# Mutational analysis of a nanobody against a Planctomycetaceae protein

A surface that mixes exposed hydrophobic side chains with charged loops poses a double problem: a binder must cover the nonpolar patches while replacing the water it strips from polar groups. Such a site, on a carboxypeptidase regulatory-like domain-containing protein from Planctomycetaceae, was the target of a nanobody (VHH).

Target sequence: MTGMINGCSQGDRPPIGQVSGSVKIDGEPLSDVIVTFMPENGRPATGLTDKQGKYQLQYLYQVYGCKIGLNKVSIFAPTTGAPSHPIPSKYQEKSELTAEVKAGKNVFDFDLESDAKAKPAPTKKTKEILD

Starting nanobody: QVQLQESGGGLVQAGGSLRLSCAASGSTSGVIMMTWYRQAPGKQREWVATMFFTGKTKYASSVEGRFTLSRDNAKNTVYLQMNSLKPEDTAVYYCNLEILLRDYWGQGTQVTVSS

Predicted complex (target, then binder):
Amino acid sequence: MTGMINGCSQGDRPPIGQVSGSVKIDGEPLSDVIVTFMPENGRPATGLTDKQGKYQLQYLYQVYGCKIGLNKVSIFAPTTGAPSHPIPSKYQEKSELTAEVKAGKNVFDFDLESDAKAKPAPTKKTKEILD
Amino acid sequence: QVQLQESGGGLVQAGGSLRLSCAASGSTSGVIMMTWYRQAPGKQREWVATMFFTGKTKYASSVEGRFTLSRDNAKNTVYLQMNSLKPEDTAVYYCNLEILLRDYWGQGTQVTVSS
Repeated sequence: MTGMINGCSQGDRPPIGQVSGSVKIDGEPLSDVIVTFMPENGRPATGLTDKQGKYQLQYLYQVYGCKIGLNKVSIFAPTTGAPSHPIPSKYQEKSELTAEVKAGKNVFDFDLESDAKAKPAPTKKTKEILD
Repeated sequence: QVQLQESGGGLVQAGGSLRLSCAASGSTSGVIMMTWYRQAPGKQREWVATMFFTGKTKYASSVEGRFTLSRDNAKNTVYLQMNSLKPEDTAVYYCNLEILLRDYWGQGTQVTVSS
């Protein structure tokens, strides 16, 4: 009976919490990006943001959510196509974003800041005058 | 349409090694990750290891240090090198390929580890 577990959802799965939310960059929806929730020990869950920057995580086909517990959250460009805005590298592989997923429904919104929003270094003249 | 074919299973004595292959064919653009699962008789399916499209790998604690993922992009194939095998590793091993909108399963390959 090899292969019969495909699409049947008969196997063990960890405790799952349902996860949805939005991703923005500089206050605007960030569409067509892959949101990845990575638990310490377990299968990651992923979701793709829509045109309004909204996502819903999928753990496996027709199994929505991700493993309960602390998850590292990373935002990646899609494998095909392009995101609506470049994704700063600090939110990708080395992301410090986290989410504590609980049983039931969870909403996590991520408000990212682009590298273009990085302000110029403050001038020393201004700081010295005020000091 | 995507098809997955596992190979490399077999009978091995404890302490031995096997290398499993999961070869993908068909429309394979857009792959997010490839995952190995295993299911022993009378037990629930268990996550073993995942390789992301970035090349990042993650392993179940029960296999970390003994199992290693690698890939050959030219062959659209991911390998699971299994070293220091234990009787507890006996299972049917399944590969799963996630493309953004759905996932695909292979038919599985039997690994039997005798004591």

All structures and binding outcomes were computed rather than measured. Residues were numbered sequentially along each chain, not by an antibody scheme. Each mutant was made from, and compared with, the best design up to that point, termed the reference.

## 1. G30D

The modeled complex suggested that G30D left binding essentially unchanged. In the binder's CDR1, Gly30 had made a backbone hydrogen bond to target Thr79. Aspartate hydrogen-bonded to target Thr79 and Thr80 and touched Pro78, but the cost of desolvating a carboxylate may have offset these additions. Glycine was retained.

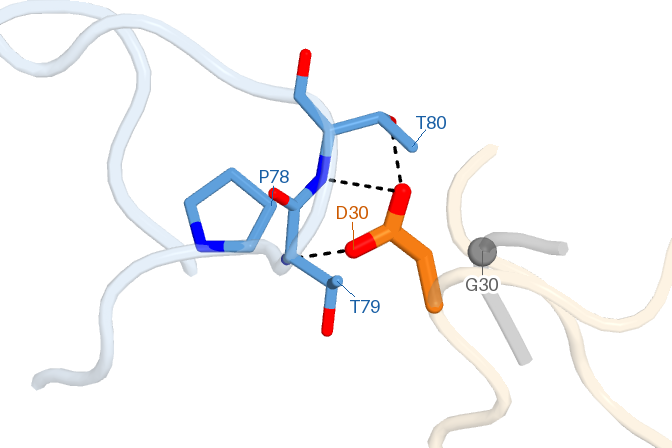
G30D beside target Pro78, Thr79 and Thr80, with the old residue gray, the new one orange and target residues blue. Dashes in these pictures mark polar contacts in a single prediction; some don't hold up in repeat predictions, and the text doesn't count them.

## 2. N96S

N96S was predicted to weaken affinity and was not kept. Asn96, in the binder's CDR3, had hydrogen-bonded to Arg43 in a target loop, whereas serine found no lasting partner. The shorter side chain probably could not reach the guanidinium group.

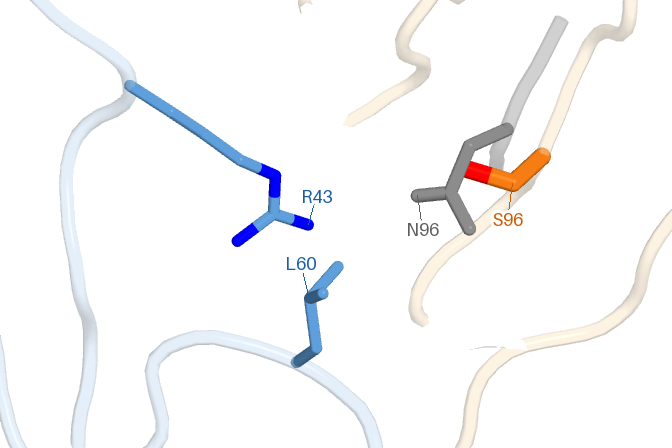
N96S with target Arg43 and Leu60.

## 3. M33W

M33W made the nanobody bind far worse in the model. Met33 of CDR1 had rested against target Pro44. Tryptophan spread across target Pro44, Ala45 and Thr46, but binder Thr35 lost its hydrogen bond to target Arg43, and binder Thr50 lost contact with Pro44. The rigid indole appeared to displace its neighbors, and methionine stayed.

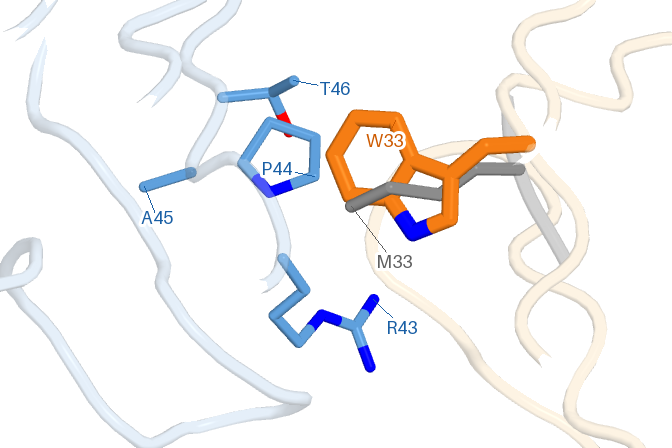
M33W with target Arg43, Pro44, Ala45 and Thr46.

## 4. F52Y

Modeling suggested that F52Y greatly loosened binding, and it was discarded. Phe52 of CDR2 had lain against the target's strand residues Thr36 and Met38. The mutant could not be placed reliably on the target, so no contacts explained the loss. One possibility was that this largely nonpolar patch could not accommodate the added hydroxyl.

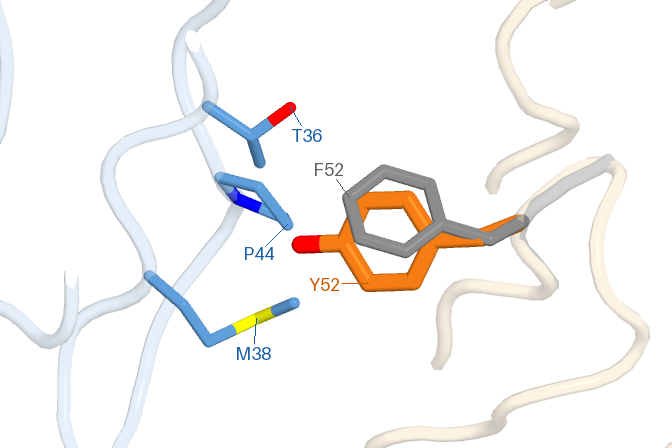
F52Y laid onto the reference pose, with target Thr36, Met38 and Pro44.

## 5. M33N, L100H and D103Y

Together, M33N, L100H and D103Y sharply weakened predicted affinity. In the reference, binder Met33 had touched target Pro44, and Asp103 of CDR3 had leaned on target Tyr61 and hydrogen-bonded to its backbone. Binder Leu100 had no stable contact. The mutant gave no dependable binding geometry, so the loss could not be traced to any one mutation, and all were dropped.

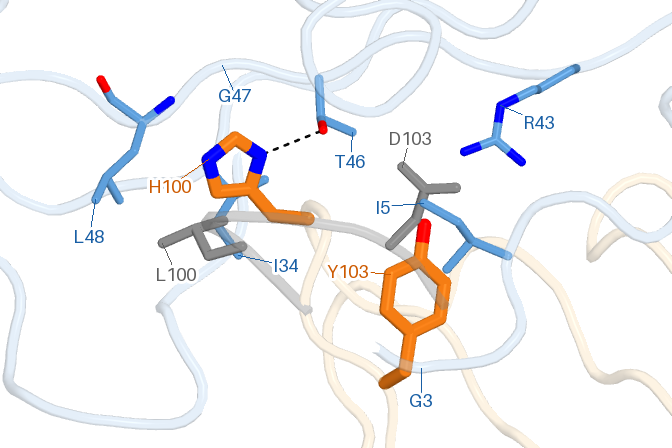
L100H and D103Y amid target residues including Ile5, Ile34, Arg43 and Leu48.

## 6. K56Y, E98D and L101G

K56Y, E98D and L101G made the nanobody a better predicted binder, and this mutant became the reference. Lys56 of CDR2 had touched target Met38 while sitting near the like-charged target Lys72. Tyrosine removed that likely repulsion and lay against target Met38 and Glu93.

In CDR3, Asp98 kept glutamate's salt bridge to target Arg43 but lost its hydrogen bond to target Thr46. Binder Gly101 formed a backbone hydrogen bond to target Gln58 where leucine had had no partner, perhaps through greater backbone freedom. The individual contributions were not separated.

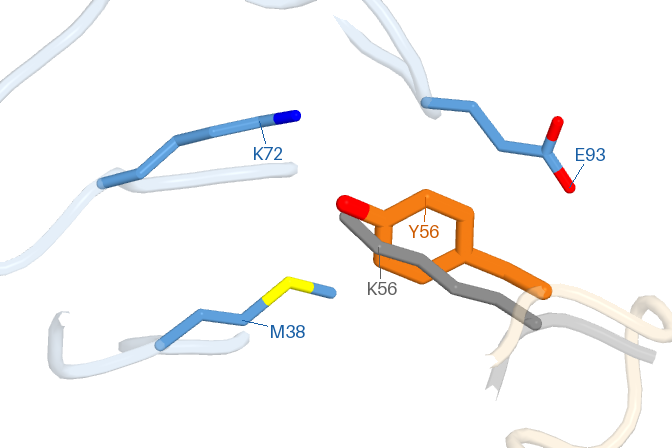
K56Y with target Met38, Lys72 and Glu93.

## 7. I32L, N96W and D103F

The modeled complex indicated much looser binding with I32L, N96W and D103F, and none was kept. In CDR1, Leu32 settled against target Ile34 and Thr46, which isoleucine had only grazed. In CDR3, Trp96 covered target Arg43 and Leu60, and Phe103 covered target Gln58, Leu60 and Tyr61, but both positions gave up their hydrogen bonds. Binder Gly101 and Arg102 also lost their contacts, suggesting that aromatic bulk disturbed the loop's polar fit.

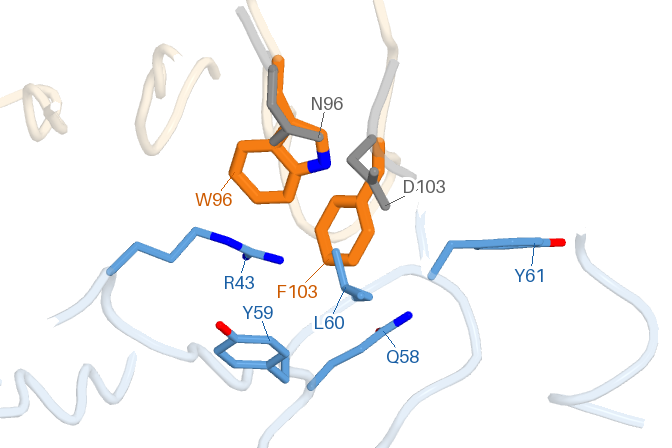
D103F and N96W with target Arg43, Gln58, Tyr59, Leu60 and Tyr61.

## 8. I32L, T50N and R102Y

I32L, T50N and R102Y left predicted affinity about as it was, and the reference stood. Binder Leu32 again met target Ile34 and Thr46, while binder Asn50 and Tyr102 preserved their predecessors' contacts with target Pro44 and Tyr61, respectively. Barring compensation, this pointed to the CDR3 mutations as the source of the preceding loss.

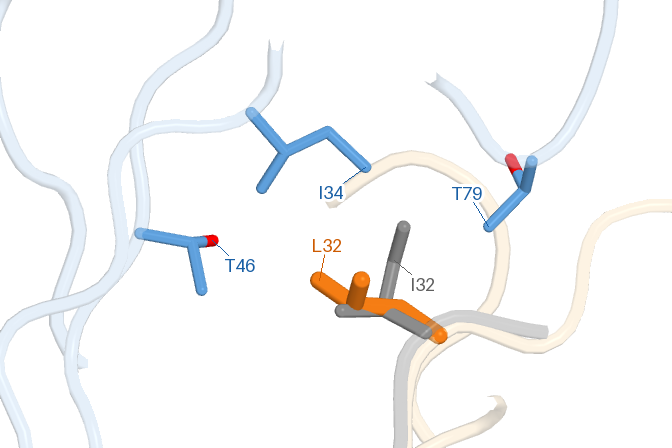
I32L with target Ile34, Thr46 and Thr79.

## 9. M33Y

With M33Y, the nanobody was predicted to bind far worse. Where binder Met33 had touched target Pro44, tyrosine contacted target Arg43, Pro44 and Thr46 and hydrogen-bonded to Arg43 and the Pro44 backbone. Binder Lys58 and Trp105 gained contacts too. These gains did not explain the result, although tryptophan's similar outcome suggested that aromatic rings fitted poorly here. Methionine was retained.

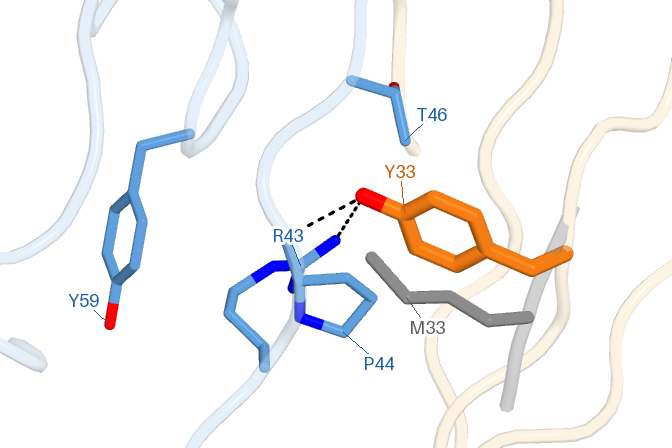
M33Y with target Arg43, Pro44, Thr46 and Tyr59.

## 10. T50L, F52R and N96Y

In the model, T50L, F52R and N96Y greatly loosened binding, and the mutant was set aside. Binder Leu50 only brushed target Pro44, against which threonine had rested. Binder Arg52 left target Thr36 for Phe76 and a salt bridge with Glu93, while binder Tyr96 lay on target Arg43 and Leu60 without asparagine's hydrogen bond. Despite gains elsewhere, binder Trp47, Tyr56 and Ser61 lost contacts, implying a broad disturbance that the salt bridge could not repay.

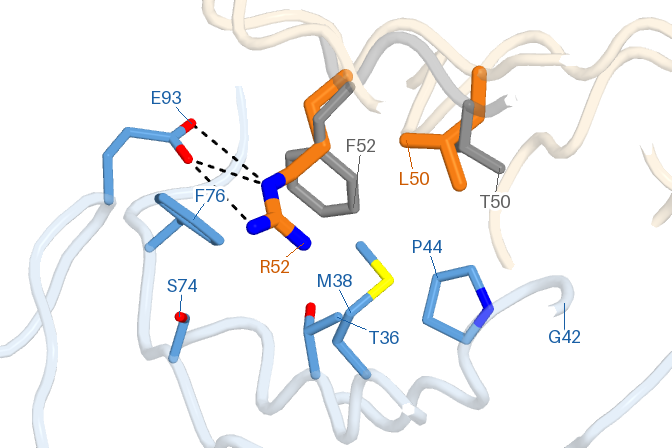
F52R and T50L with target residues including Thr36, Met38, Pro44, Phe76 and Glu93.

## 11. T50W, F52S and N96Q

T50W, F52S and N96Q lowered computed affinity and were not carried forward. Binder Trp50 added target Met38 to the existing Pro44 contact, and binder Gln96 still hydrogen-bonded to target Arg43. However, binder Ser52 no longer reached target Thr36, and binder Gly101 lost its bond to target Gln58. Removal of the phenyl ring was a plausible but unproven cause.

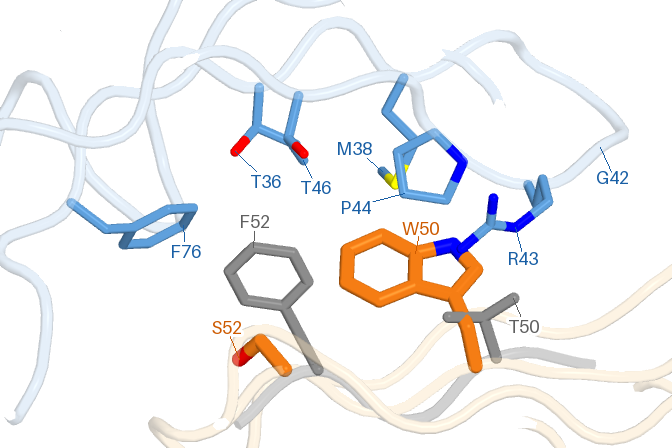
T50W and F52S with target residues including Thr36, Met38, Pro44 and Phe76.

## 12. I32M

I32M made the modeled nanobody bind about as well as the reference. In CDR1, methionine pressed against target Ile34, Thr46 and Thr79, all of which isoleucine had merely skimmed. Ordering a more flexible chain may have canceled the benefit of closer packing. Isoleucine remained.

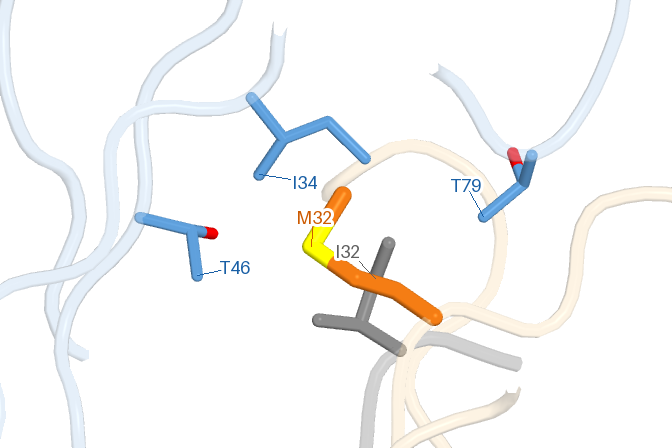
I32M with target Ile34, Thr46 and Thr79.

## 13. F53S

The modeled complex suggested that F53S tightened binding, and the mutant became the reference. Phe53 of CDR2 had lain against target Ile34 and Thr79. Serine kept only a glancing contact with Thr79, while binder Met33 gained one with target Thr46. Removing the ring may have let the neighboring loops seat more comfortably.

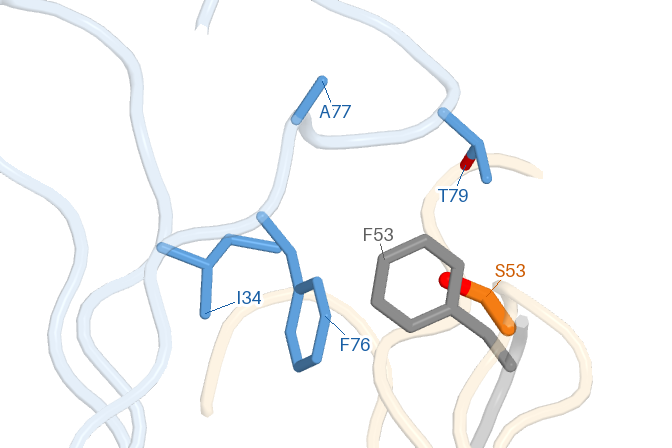
F53S with target Ile34, Phe76, Ala77 and Thr79.

## 14. G30L

G30L weakened predicted affinity and was dropped. Like glycine, binder Leu30 hardly engaged target Thr79 and Thr80. Elsewhere, the gains included a renewed salt bridge from binder Asp98 to target Arg43, but binder Gly101 lost its hydrogen bond to target Gln58. These mixed changes gave no clear explanation, though leucine, unlike aspartate, offered the threonines no side-chain hydrogen bonds.

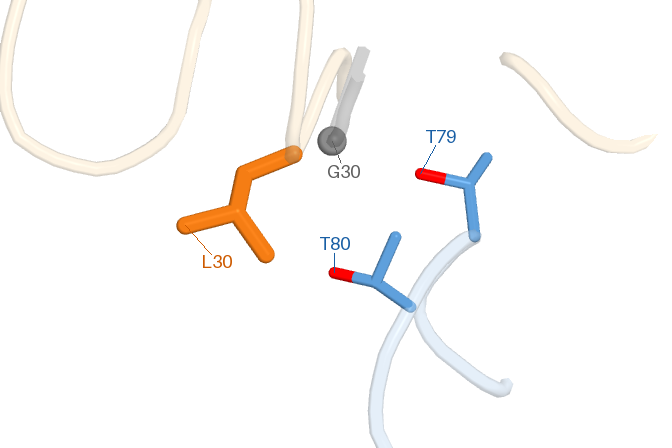
G30L with target Thr79 and Thr80.

## 15. F52K

F52K made the nanobody a worse predicted binder, so phenylalanine stayed. In this reference, binder Phe52 had spanned target Thr36, Met38, Pro44 and Phe76. Lysine kept only Phe76 and added a hydrogen bond to target Ser74, while binder Tyr56 lost one to target Lys72. New contacts here and elsewhere apparently did not replace the lost nonpolar coverage.

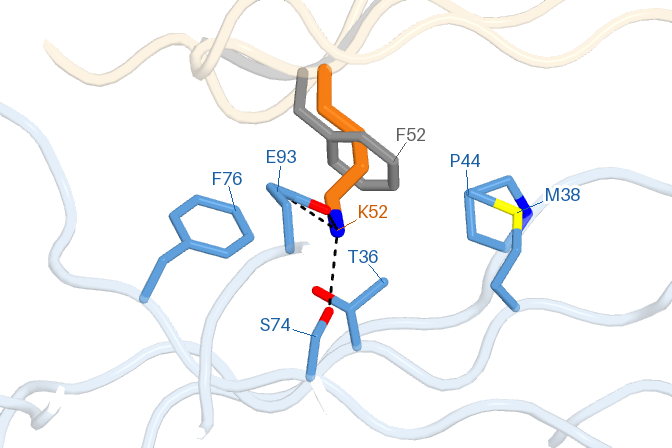
F52K with target Thr36, Met38, Pro44, Ser74, Phe76 and Glu93.

## 16. S53N

Modeling suggested that S53N did not appreciably change binding. Where binder Ser53 had scarcely reached target Thr79, asparagine rested against it and hydrogen-bonded to the backbone of target Ala77. That bond may simply have replaced one to water. Serine was retained.

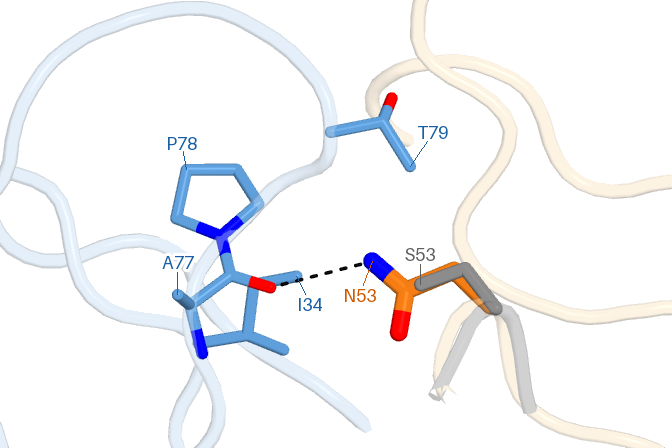
S53N with target Ile34, Ala77, Pro78 and Thr79.

## 17. F52M

F52M left computed affinity roughly unchanged and was not adopted. Binder Met52 kept the contacts with target Thr36 and Phe76 but not Met38 or Pro44. Binder Met33 shifted from target Thr46 to Arg43, and binder Lys58 reached target Glu40. Methionine probably preserved enough of the nonpolar character that lysine had sacrificed.

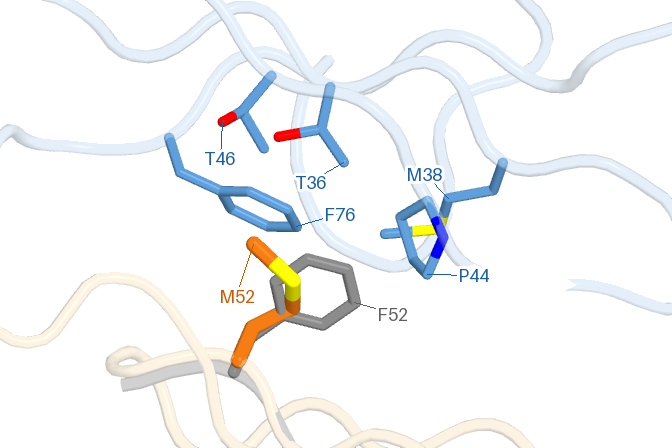
F52M with target Thr36, Met38, Pro44, Thr46 and Phe76.

## Final design and target preferences

The best design was mutant 13, which carried K56Y, E98D, L101G and F53S. It was predicted to bind far better than the starting nanobody, and its interface was modeled with confidence.

Final sequence: QVQLQESGGGLVQAGGSLRLSCAASGSTSGVIMMTWYRQAPGKQREWVATMFSTGYTKYASSVEGRFTLSRDNAKNTVYLQMNSLKPEDTAVYYCNLDILGRDYWGQGTQVTVSS

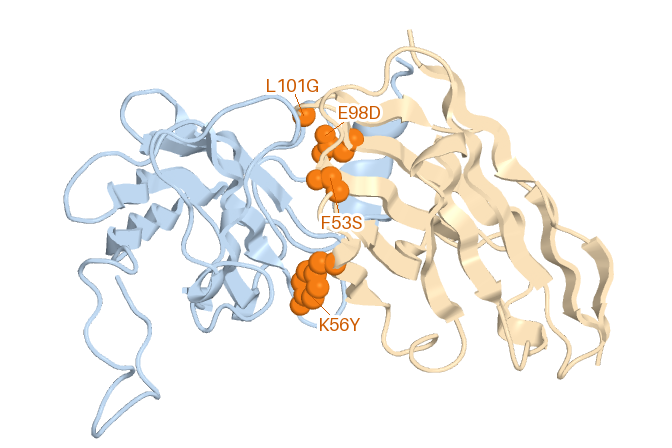
The final complex, with the target pale blue, the binder pale orange and side chains differing from the start as orange spheres.

The predictions favored nonpolar side chains over target Thr36, Met38, Pro44 and Phe76: phenylalanine or methionine at binder position 52, and methionine at 33. Target Arg43 was best served by hydrogen-bond partners of sufficient reach, binder Asn96 and framework Tyr37, with framework Trp47 alongside, although those framework residues were never varied. Binder Tyr56, Asp98 and Gly101 were favored as a set. In the final model, Tyr56 hydrogen-bonded to target Lys72, and CDR3 held the target's Gln58 and Tyr61 through hydrogen bonds from Gly101 and Asp103. Binder position 53 preferred a small polar residue to phenylalanine, whereas position 32 tolerated other aliphatic side chains.

The predictions disfavored tryptophan or tyrosine at binder position 33, tyrosine or lysine at 52, leucine at 30, serine at 96, and combinations that placed aromatic rings at 96 or 103. Overall, they rewarded side chains whose size and polarity matched the local surface, and extra contacts alone did not ensure a gain.